Mutating a minibinder against the type VI secretion tube protein Hcp

The surface this binder covers is made mostly of beta strands, with a few flanking loops, on Hcp, a type VI secretion system tube protein from Acidobacteriota. The 64-residue binder lays its second strand alongside a target strand, with a helix and further strands nearby. Nothing here is measured: the structures and all changes in binding are a model's predictions.

Target sequence, possibly one domain of the protein: MAKPSVTTVTIDGNKFNAFAVNVALSTVSEVAGMPMMGSLSCNIQVSVDMHDNTNMPFSTLKTLFDLANVVTREKIKDIKVEFWQDDSQQDALCTYAFKGWISHWNTGSGDGANHTLTMSLQPTLDTKNYVDLRMSN

Starting binder: DEDFEFESGRELHRYLERIAREYGRDFKSANLHFLQDEPRFFVEVRFRDGSRREFFANILARHN

Folding the sequences together gives this model.
Amino acid sequence: MAKPSVTTVTIDGNKFNAFAVNVALSTVSEVAGMPMMGSLSCNIQVSVDMHDNTNMPFSTLKTLFDLANVVTREKIKDIKVEFWQDDSQQDALCTYAFKGWISHWNTGSGDGANHTLTMSLQPTLDTKNYVDLRMSN
Amino acid sequence: DEDFEFESGRELHRYLERIAREYGRDFKSANLHFLQDEPRFFVEVRFRDGSRREFFANILARHN
Repeated sequence: MAKPSVTTVTIDGNKFNAFAVNVALSTVSEVAGMPMMGSLSCNIQVSVDMHDNTNMPFSTLKTLFDLANVVTREKIKDIKVEFWQDDSQQDALCTYAFKGWISHWNTGSGDGANHTLTMSLQPTLDTKNYVDLRMSN
Repeated sequence: DEDFEFESGRELHRYLERIAREYGRDFKSANLHFLQDEPRFFVEVRFRDGSRREFFANILARHN
């Protein structure tokens, strides 16, 4: 790994470090003229170097790949994404915790494309919340 | 690009929710890119007319 890892992802107890994370929040237009502020959706895109066994152990990669192929409710797992101030991983700047699933699994594209795994993490929605995310600093 | 400071990730998200509420139907999305070299978020807010608002969000690591 050329850079210290400052983002950690845990899916069903399987922990790894990502080299890129993007959080996308979006809305859908309301037909009745209501503001769309009440209908936020969330998607988290995570990029991992598959050849970096320190940050993505092979056993973790294999387990996550198997999980991504589950098509039932059993695919929904506890997910945590931690953004650290530095690679000592002592002070989290932000932590997302939610129930969700791996909604997309793709390899290739970008610099070092054959070694980059990109996965999408989709949080479940609660009837009273736009996204069932728990955030802490 | 503007630089903003937030006391927590929660405060960053409250700010984004305020923007979404203020702009109503014109608000389309917000993308938060975590920058590994200088840990902070680069935020891009997109509006439905194609315009964008970009800023850096620095989250203060506090131990109070």

Every mutation is in the binder. Each variant is built on and compared with the working design, the best so far, which at first is the starting binder.

Problem: What does F27Y do in the loop before the binder's second strand?

Solution: It is predicted to diminish binding. Phenylalanine rests against target T27 and hydrogen-bonds to it through its own backbone. Tyrosine keeps the packing but bonds to the backbone of target L25 instead, and binder K28 loses its backbone pairing with target T27. The added hydroxyl may shift this end of the interface.

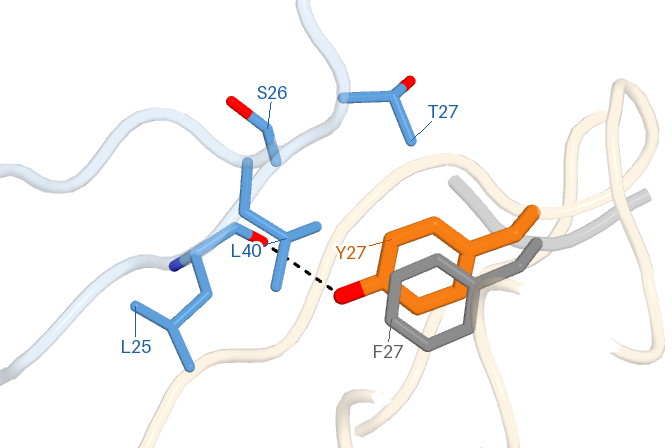
F27Y near target L25, S26, T27 and L40, with the old side chain gray, the new one orange and target residues blue. Only one of the repeated predictions is pictured each time, with dashes for its possible hydrogen bonds; only those that persist from model to model count as bonds in the text.

Problem: How does F27T+R48Y, which alters two loops, fare?

Solution: The modelled interaction gets much weaker. Threonine only grazes target T27, which the phenylalanine ring covered. Tyrosine 48 still hydrogen-bonds to that residue but loses arginine's bond to its backbone. New packing by binder R21 on target L40 and binder L32 on target V23 does not compensate. Both mutations loosen the hold on target T27, so either could be responsible.

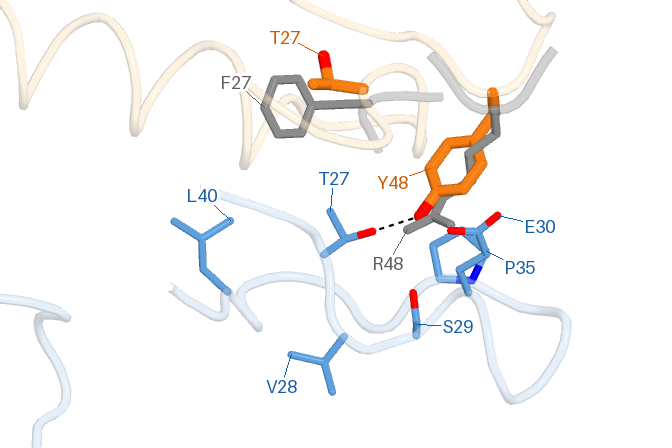
F27T+R48Y around target T27, V28, S29 and L40.

Problem: What follows from L32M+P39E, in the second strand and the loop after it?

Solution: Predicted binding drops. Methionine keeps the backbone pairing with target V23 but packs there instead of on target L25. Proline sat against target V6 and Q85, whereas glutamate only brushes Q85, D86 and L93. Binder K28 and R48 also lose their bonds to the backbone of target T27. Trading a rigid ring for a flexible, charged side chain may cost something, but its share is unknown.

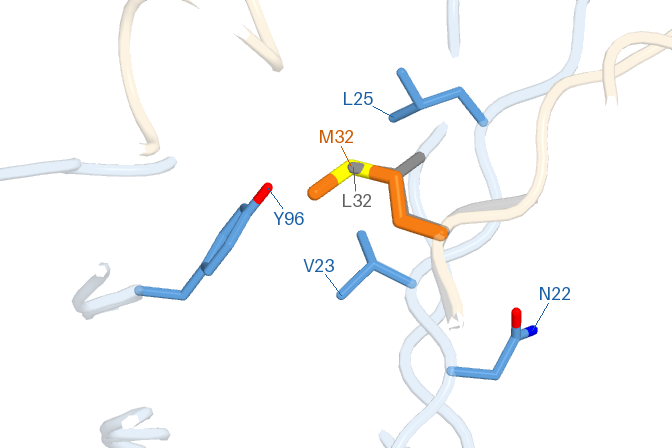
L32M beside target N22, V23, L25 and Y96.

Problem: What is the effect of A30V+D37Q, again in that strand and loop?

Solution: The pair weakens the modelled interaction. Valine retains alanine's backbone pairing with target L25 and adds packing against it, while neither residue at 37 makes a lasting contact. Binder P39 comes away from target Q85, and binder R48 from the backbone of target T27. The extra bulk at 30 may displace the binder, although this variant does not isolate it.

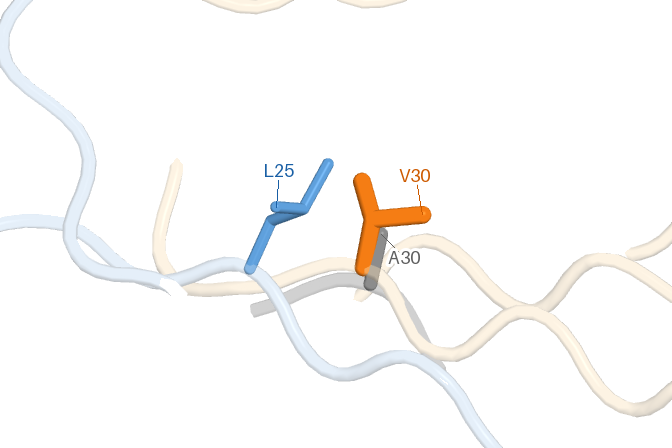
A30V next to target L25.

Problem: What happens with E17Q in the first helix?

Solution: Predicted binding is essentially unchanged. Glutamate only skims target L40, and glutamine packs against target M36. Removing the charge while keeping the size seems to matter little here, and the working design keeps E17.

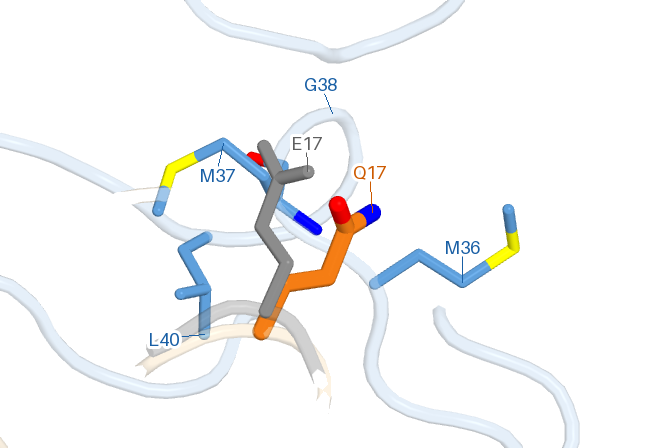
E17Q near target M36, M37, G38 and L40.

Problem: And L16Y, one residue earlier in the helix?

Solution: It is predicted to diminish binding sharply. Leucine makes only slight contact with target L25. With tyrosine the model cannot place the binder reliably, so the new contacts are unknown. A large ring with a polar tip may not fit here, or may disturb the binder's own packing.

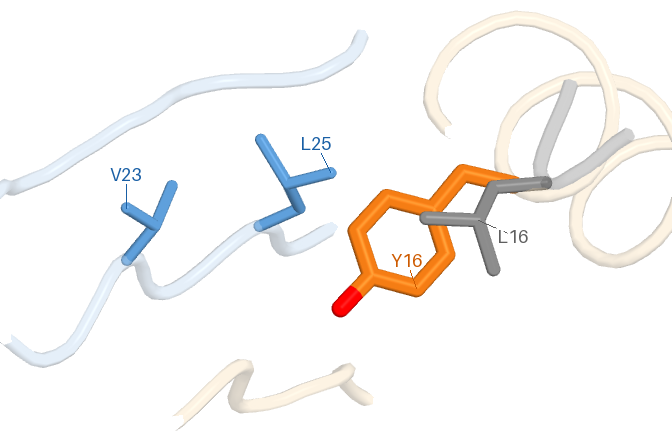
L16Y near target V23 and L25.

Problem: How does the second strand respond to S29R+L32V?

Solution: The modelled interaction becomes far weaker. Serine packs on target S26, which the long arginine scarcely meets. Valine keeps the backbone pairing with target V23 but no longer packs on target L25, perhaps because it is shorter than leucine. Binder K28 and R48 also let go of the backbone of target T27. The two mutations' effects cannot be separated.

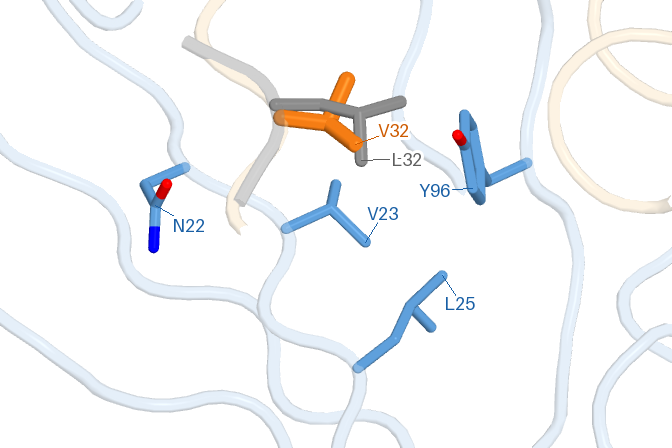
L32V beside target N22, V23, L25 and Y96.

Problem: What does L32E+I59V do in the second and fourth strands?

Solution: It lowers predicted binding. Glutamate keeps the backbone pairing, packs on target V23 and hydrogen-bonds to target Y96, but gives up leucine's packing on target L25. The smaller valine keeps little of isoleucine's contact with target L93. Binder F27 and K28 lose their backbone bonds to target T27. A charge among nonpolar side chains could be costly, as could the looser fit at 59.

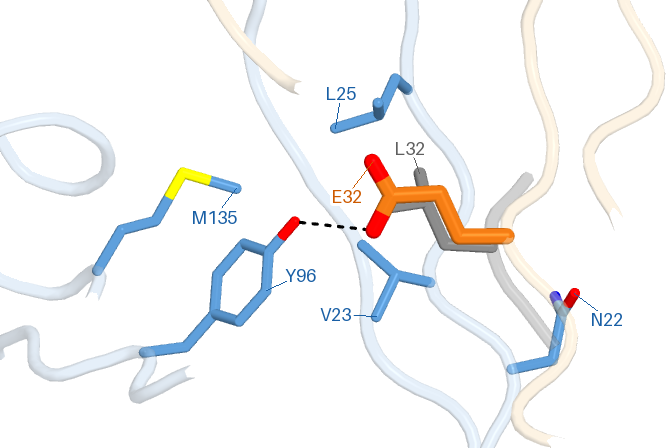
L32E among target N22, V23, L25, Y96 and M135.

Problem: What about I59M alone?

Solution: A large loss of binding is predicted. Isoleucine packs on target L93, but the methionine variant has no dependable modelled position, leaving its contacts uncertain. Both residues are nonpolar, so shape may matter: isoleucine is branched and suits a strand, while methionine is longer and more flexible.

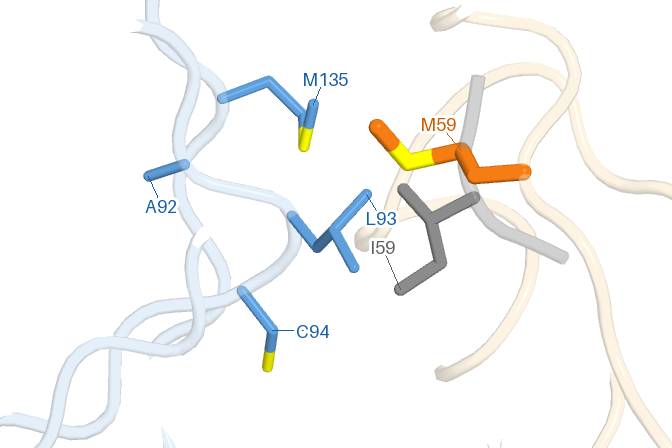
I59M near target A92, L93, C94 and M135.

Problem: What comes of A30L in the second strand?

Solution: The modelled interaction weakens greatly. Like valine, leucine keeps the backbone pairing with target L25 and adds packing on it. However, binder R10 and H13 lose their hold on target M135, H13 picks up target V131 and L133, and binder R48 loses its bond to the backbone of target T27. Both larger residues tried at 30 appear in poorer variants, suggesting that bulk here pushes the binder out of place.

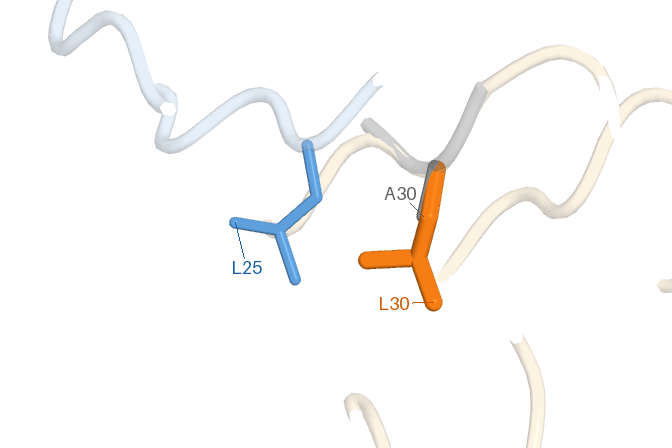
A30L against target L25.

Problem: How does N31Y+R48K, in the second strand and a later loop, compare?

Solution: Predicted binding falls steeply. Asparagine lies lightly against target N22, V23 and A24, and arginine hydrogen-bonds to target T27, including its backbone. The variant yields no trustworthy arrangement from which to read contacts. Lysine keeps the charge without arginine's broad hydrogen-bonding head, and tyrosine adds bulk; either might be the cause.

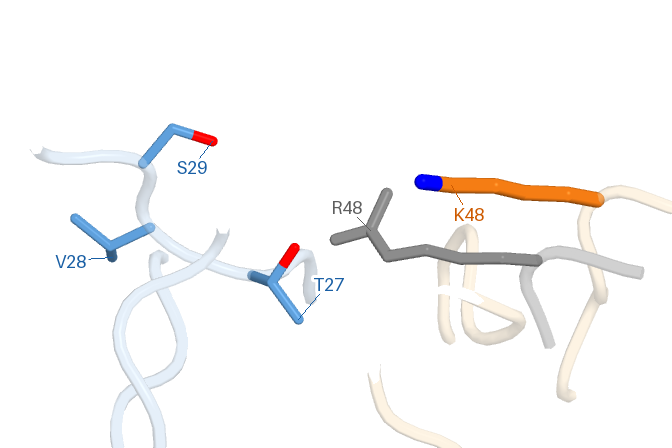
R48K near target T27, V28 and S29.

Problem: What results from L32H+R48T, in the same strand and loop?

Solution: This pair is predicted to diminish binding substantially. Histidine keeps the backbone pairing, packs on target V23 rather than L25, and hydrogen-bonds to target Y96. The short threonine loses arginine's hold on target T27. Further along, binder H33 loses its bond to target N22, and binder F34 its pairing with target V21. Every replacement at 32 has forfeited that position's packing on target L25, though always alongside another mutation.

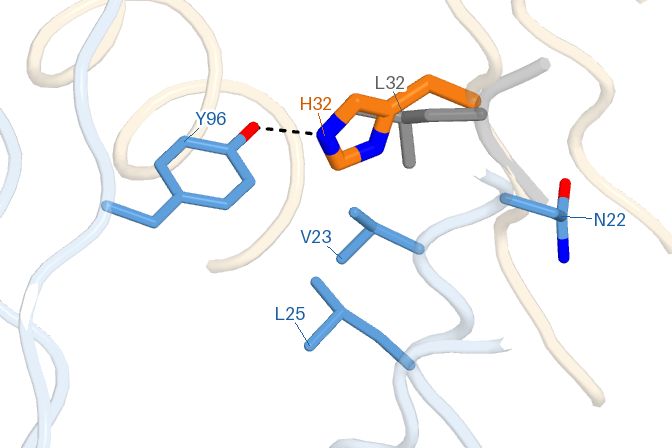
L32H beside target N22, V23, L25 and Y96.

Problem: What does H33N do in the second strand?

Solution: It is predicted to boost binding. Histidine packs on and hydrogen-bonds to target N22, while the smaller asparagine only brushes target V21 and N22. The backbone of binder L32 now bonds to target N22, and binder R10 packs on target M135, but binder K28 and R48 lose bonds to the backbone of target T27. These mixed changes do not clearly explain the gain. H33N enters the working design.

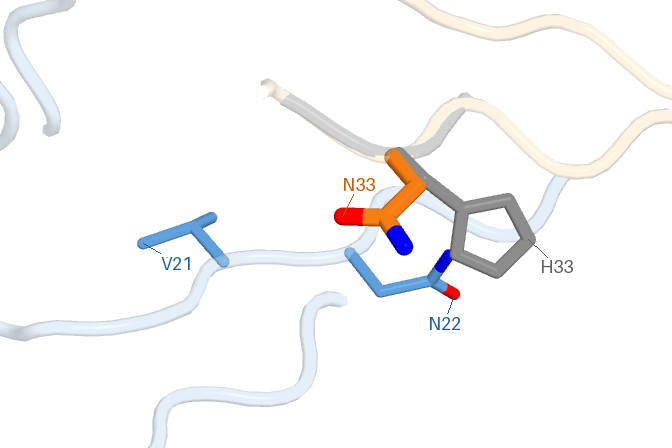
H33N beside target V21 and N22.

Problem: What is the effect of F34L, next along the strand?

Solution: The modelled interaction is much weaker. Phenylalanine packs among target V6, T7, F83 and L93 and pairs its backbone with target V21. Leucine keeps only the packing on V6 and F83, and binder Q36 also loses target V6. This largely nonpolar pocket seems to need the breadth of the ring, which may also steady the strand pairing.

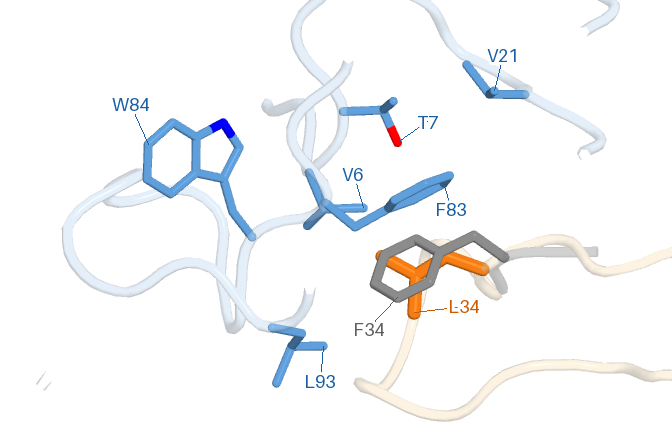
F34L among target V6, T7, V21, F83, W84 and L93.

Problem: How does G9L+R62H, in the first helix and the tail, fare?

Solution: The modelled interaction gets stronger. Glycine, lacking a side chain, hardly meets target C94, M135 and N137. Leucine packs on target C94, Y96 and M135, and its backbone bonds to target N137. Arginine 62 had no stable contact, and histidine merely grazes target N137. Binder K28 regains its pairing with target T27, and binder F41 packs on target C94. Leucine filling a nonpolar gap is the likelier cause, though it is not tested alone. Both mutations join the working design.

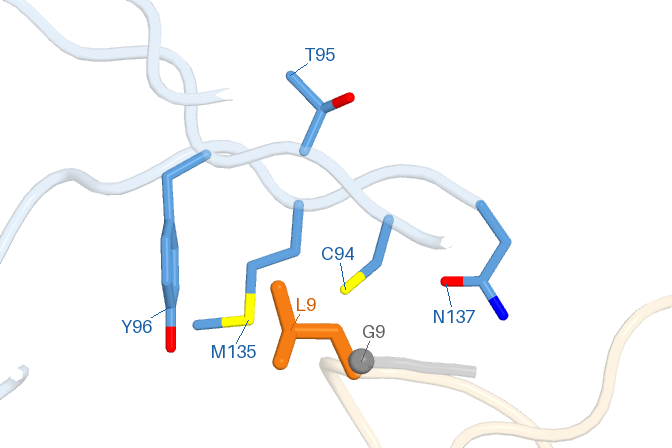
G9L near target C94, T95, Y96, M135 and N137.

Problem: What happens with N33I+P39A, in the second strand and the following loop?

Solution: Predicted binding stays about level. In the current working design, asparagine packs on and hydrogen-bonds to target N22; isoleucine keeps only the packing. Alanine rests on target Q85 as proline does. Binder Q36 gains bonds to target T7 and the backbone of target A18, while binder F34 loses its packing on target V6 and T7. Gains and losses may cancel, and neither mutation is kept.

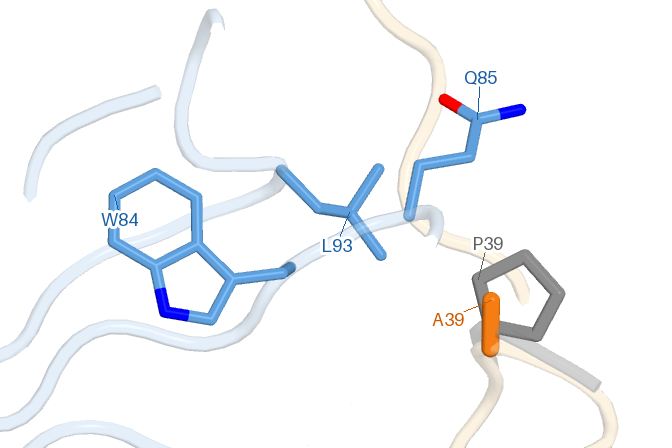
P39A near target W84, Q85 and L93.

Problem: What does R25E do in the loop after the first helix?

Solution: It makes no appreciable difference to predicted binding. Neither arginine nor glutamate holds a contact with the target, which may be why reversing the charge is tolerated. Binder A20 loses its packing on target L40 at no evident cost. The working design keeps R25.

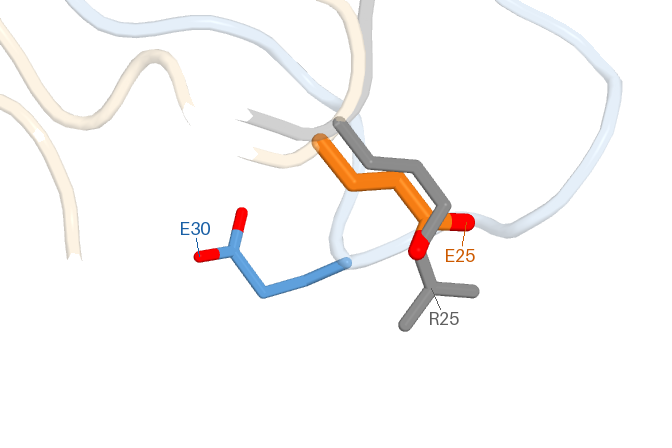
R25E with target E30.

The best design overall carries G9L+H33N+R62H. It is predicted to bind better than the starting binder, and the model is confident in its interface.

Final binder: DEDFEFESLRELHRYLERIAREYGRDFKSANLNFLQDEPRFFVEVRFRDGSRREFFANILAHHN

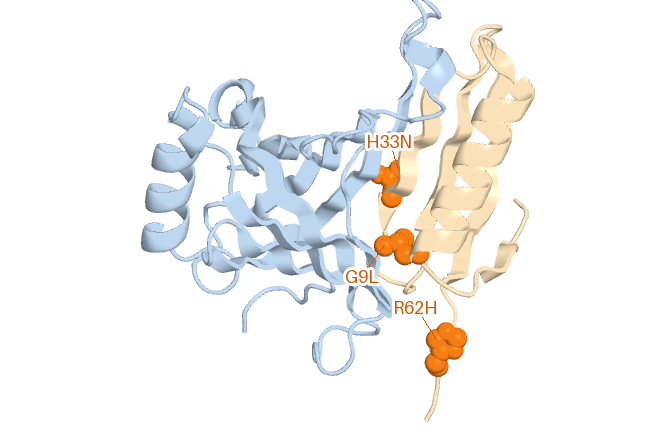
The whole final complex, with the target pale blue, the binder pale orange and the side chains that differ from the start as orange spheres.

The predictions favor a binder strand whose K28, A30, L32 and F34 pair their backbones with target T27, L25, V23 and V21. Along it, they favor a small residue at 30, leucine at 32 against target L25, asparagine over histidine at 33, and a phenylalanine ring at 34 among target V6, T7, F83 and L93. Around it, they favor binder F27 and probably R48 at target T27, branched I59 on target L93, and leucine at 9, alongside binder H13, covering target Y96 and M135.

They disfavor bulk at binder position 30, tyrosine at 16 or 27, leucine at 34 and methionine at 59. Variants with polar residues at 32 also fare worse in the model, even with a new hydrogen bond, while the charge changes at 17 and 25 matter little.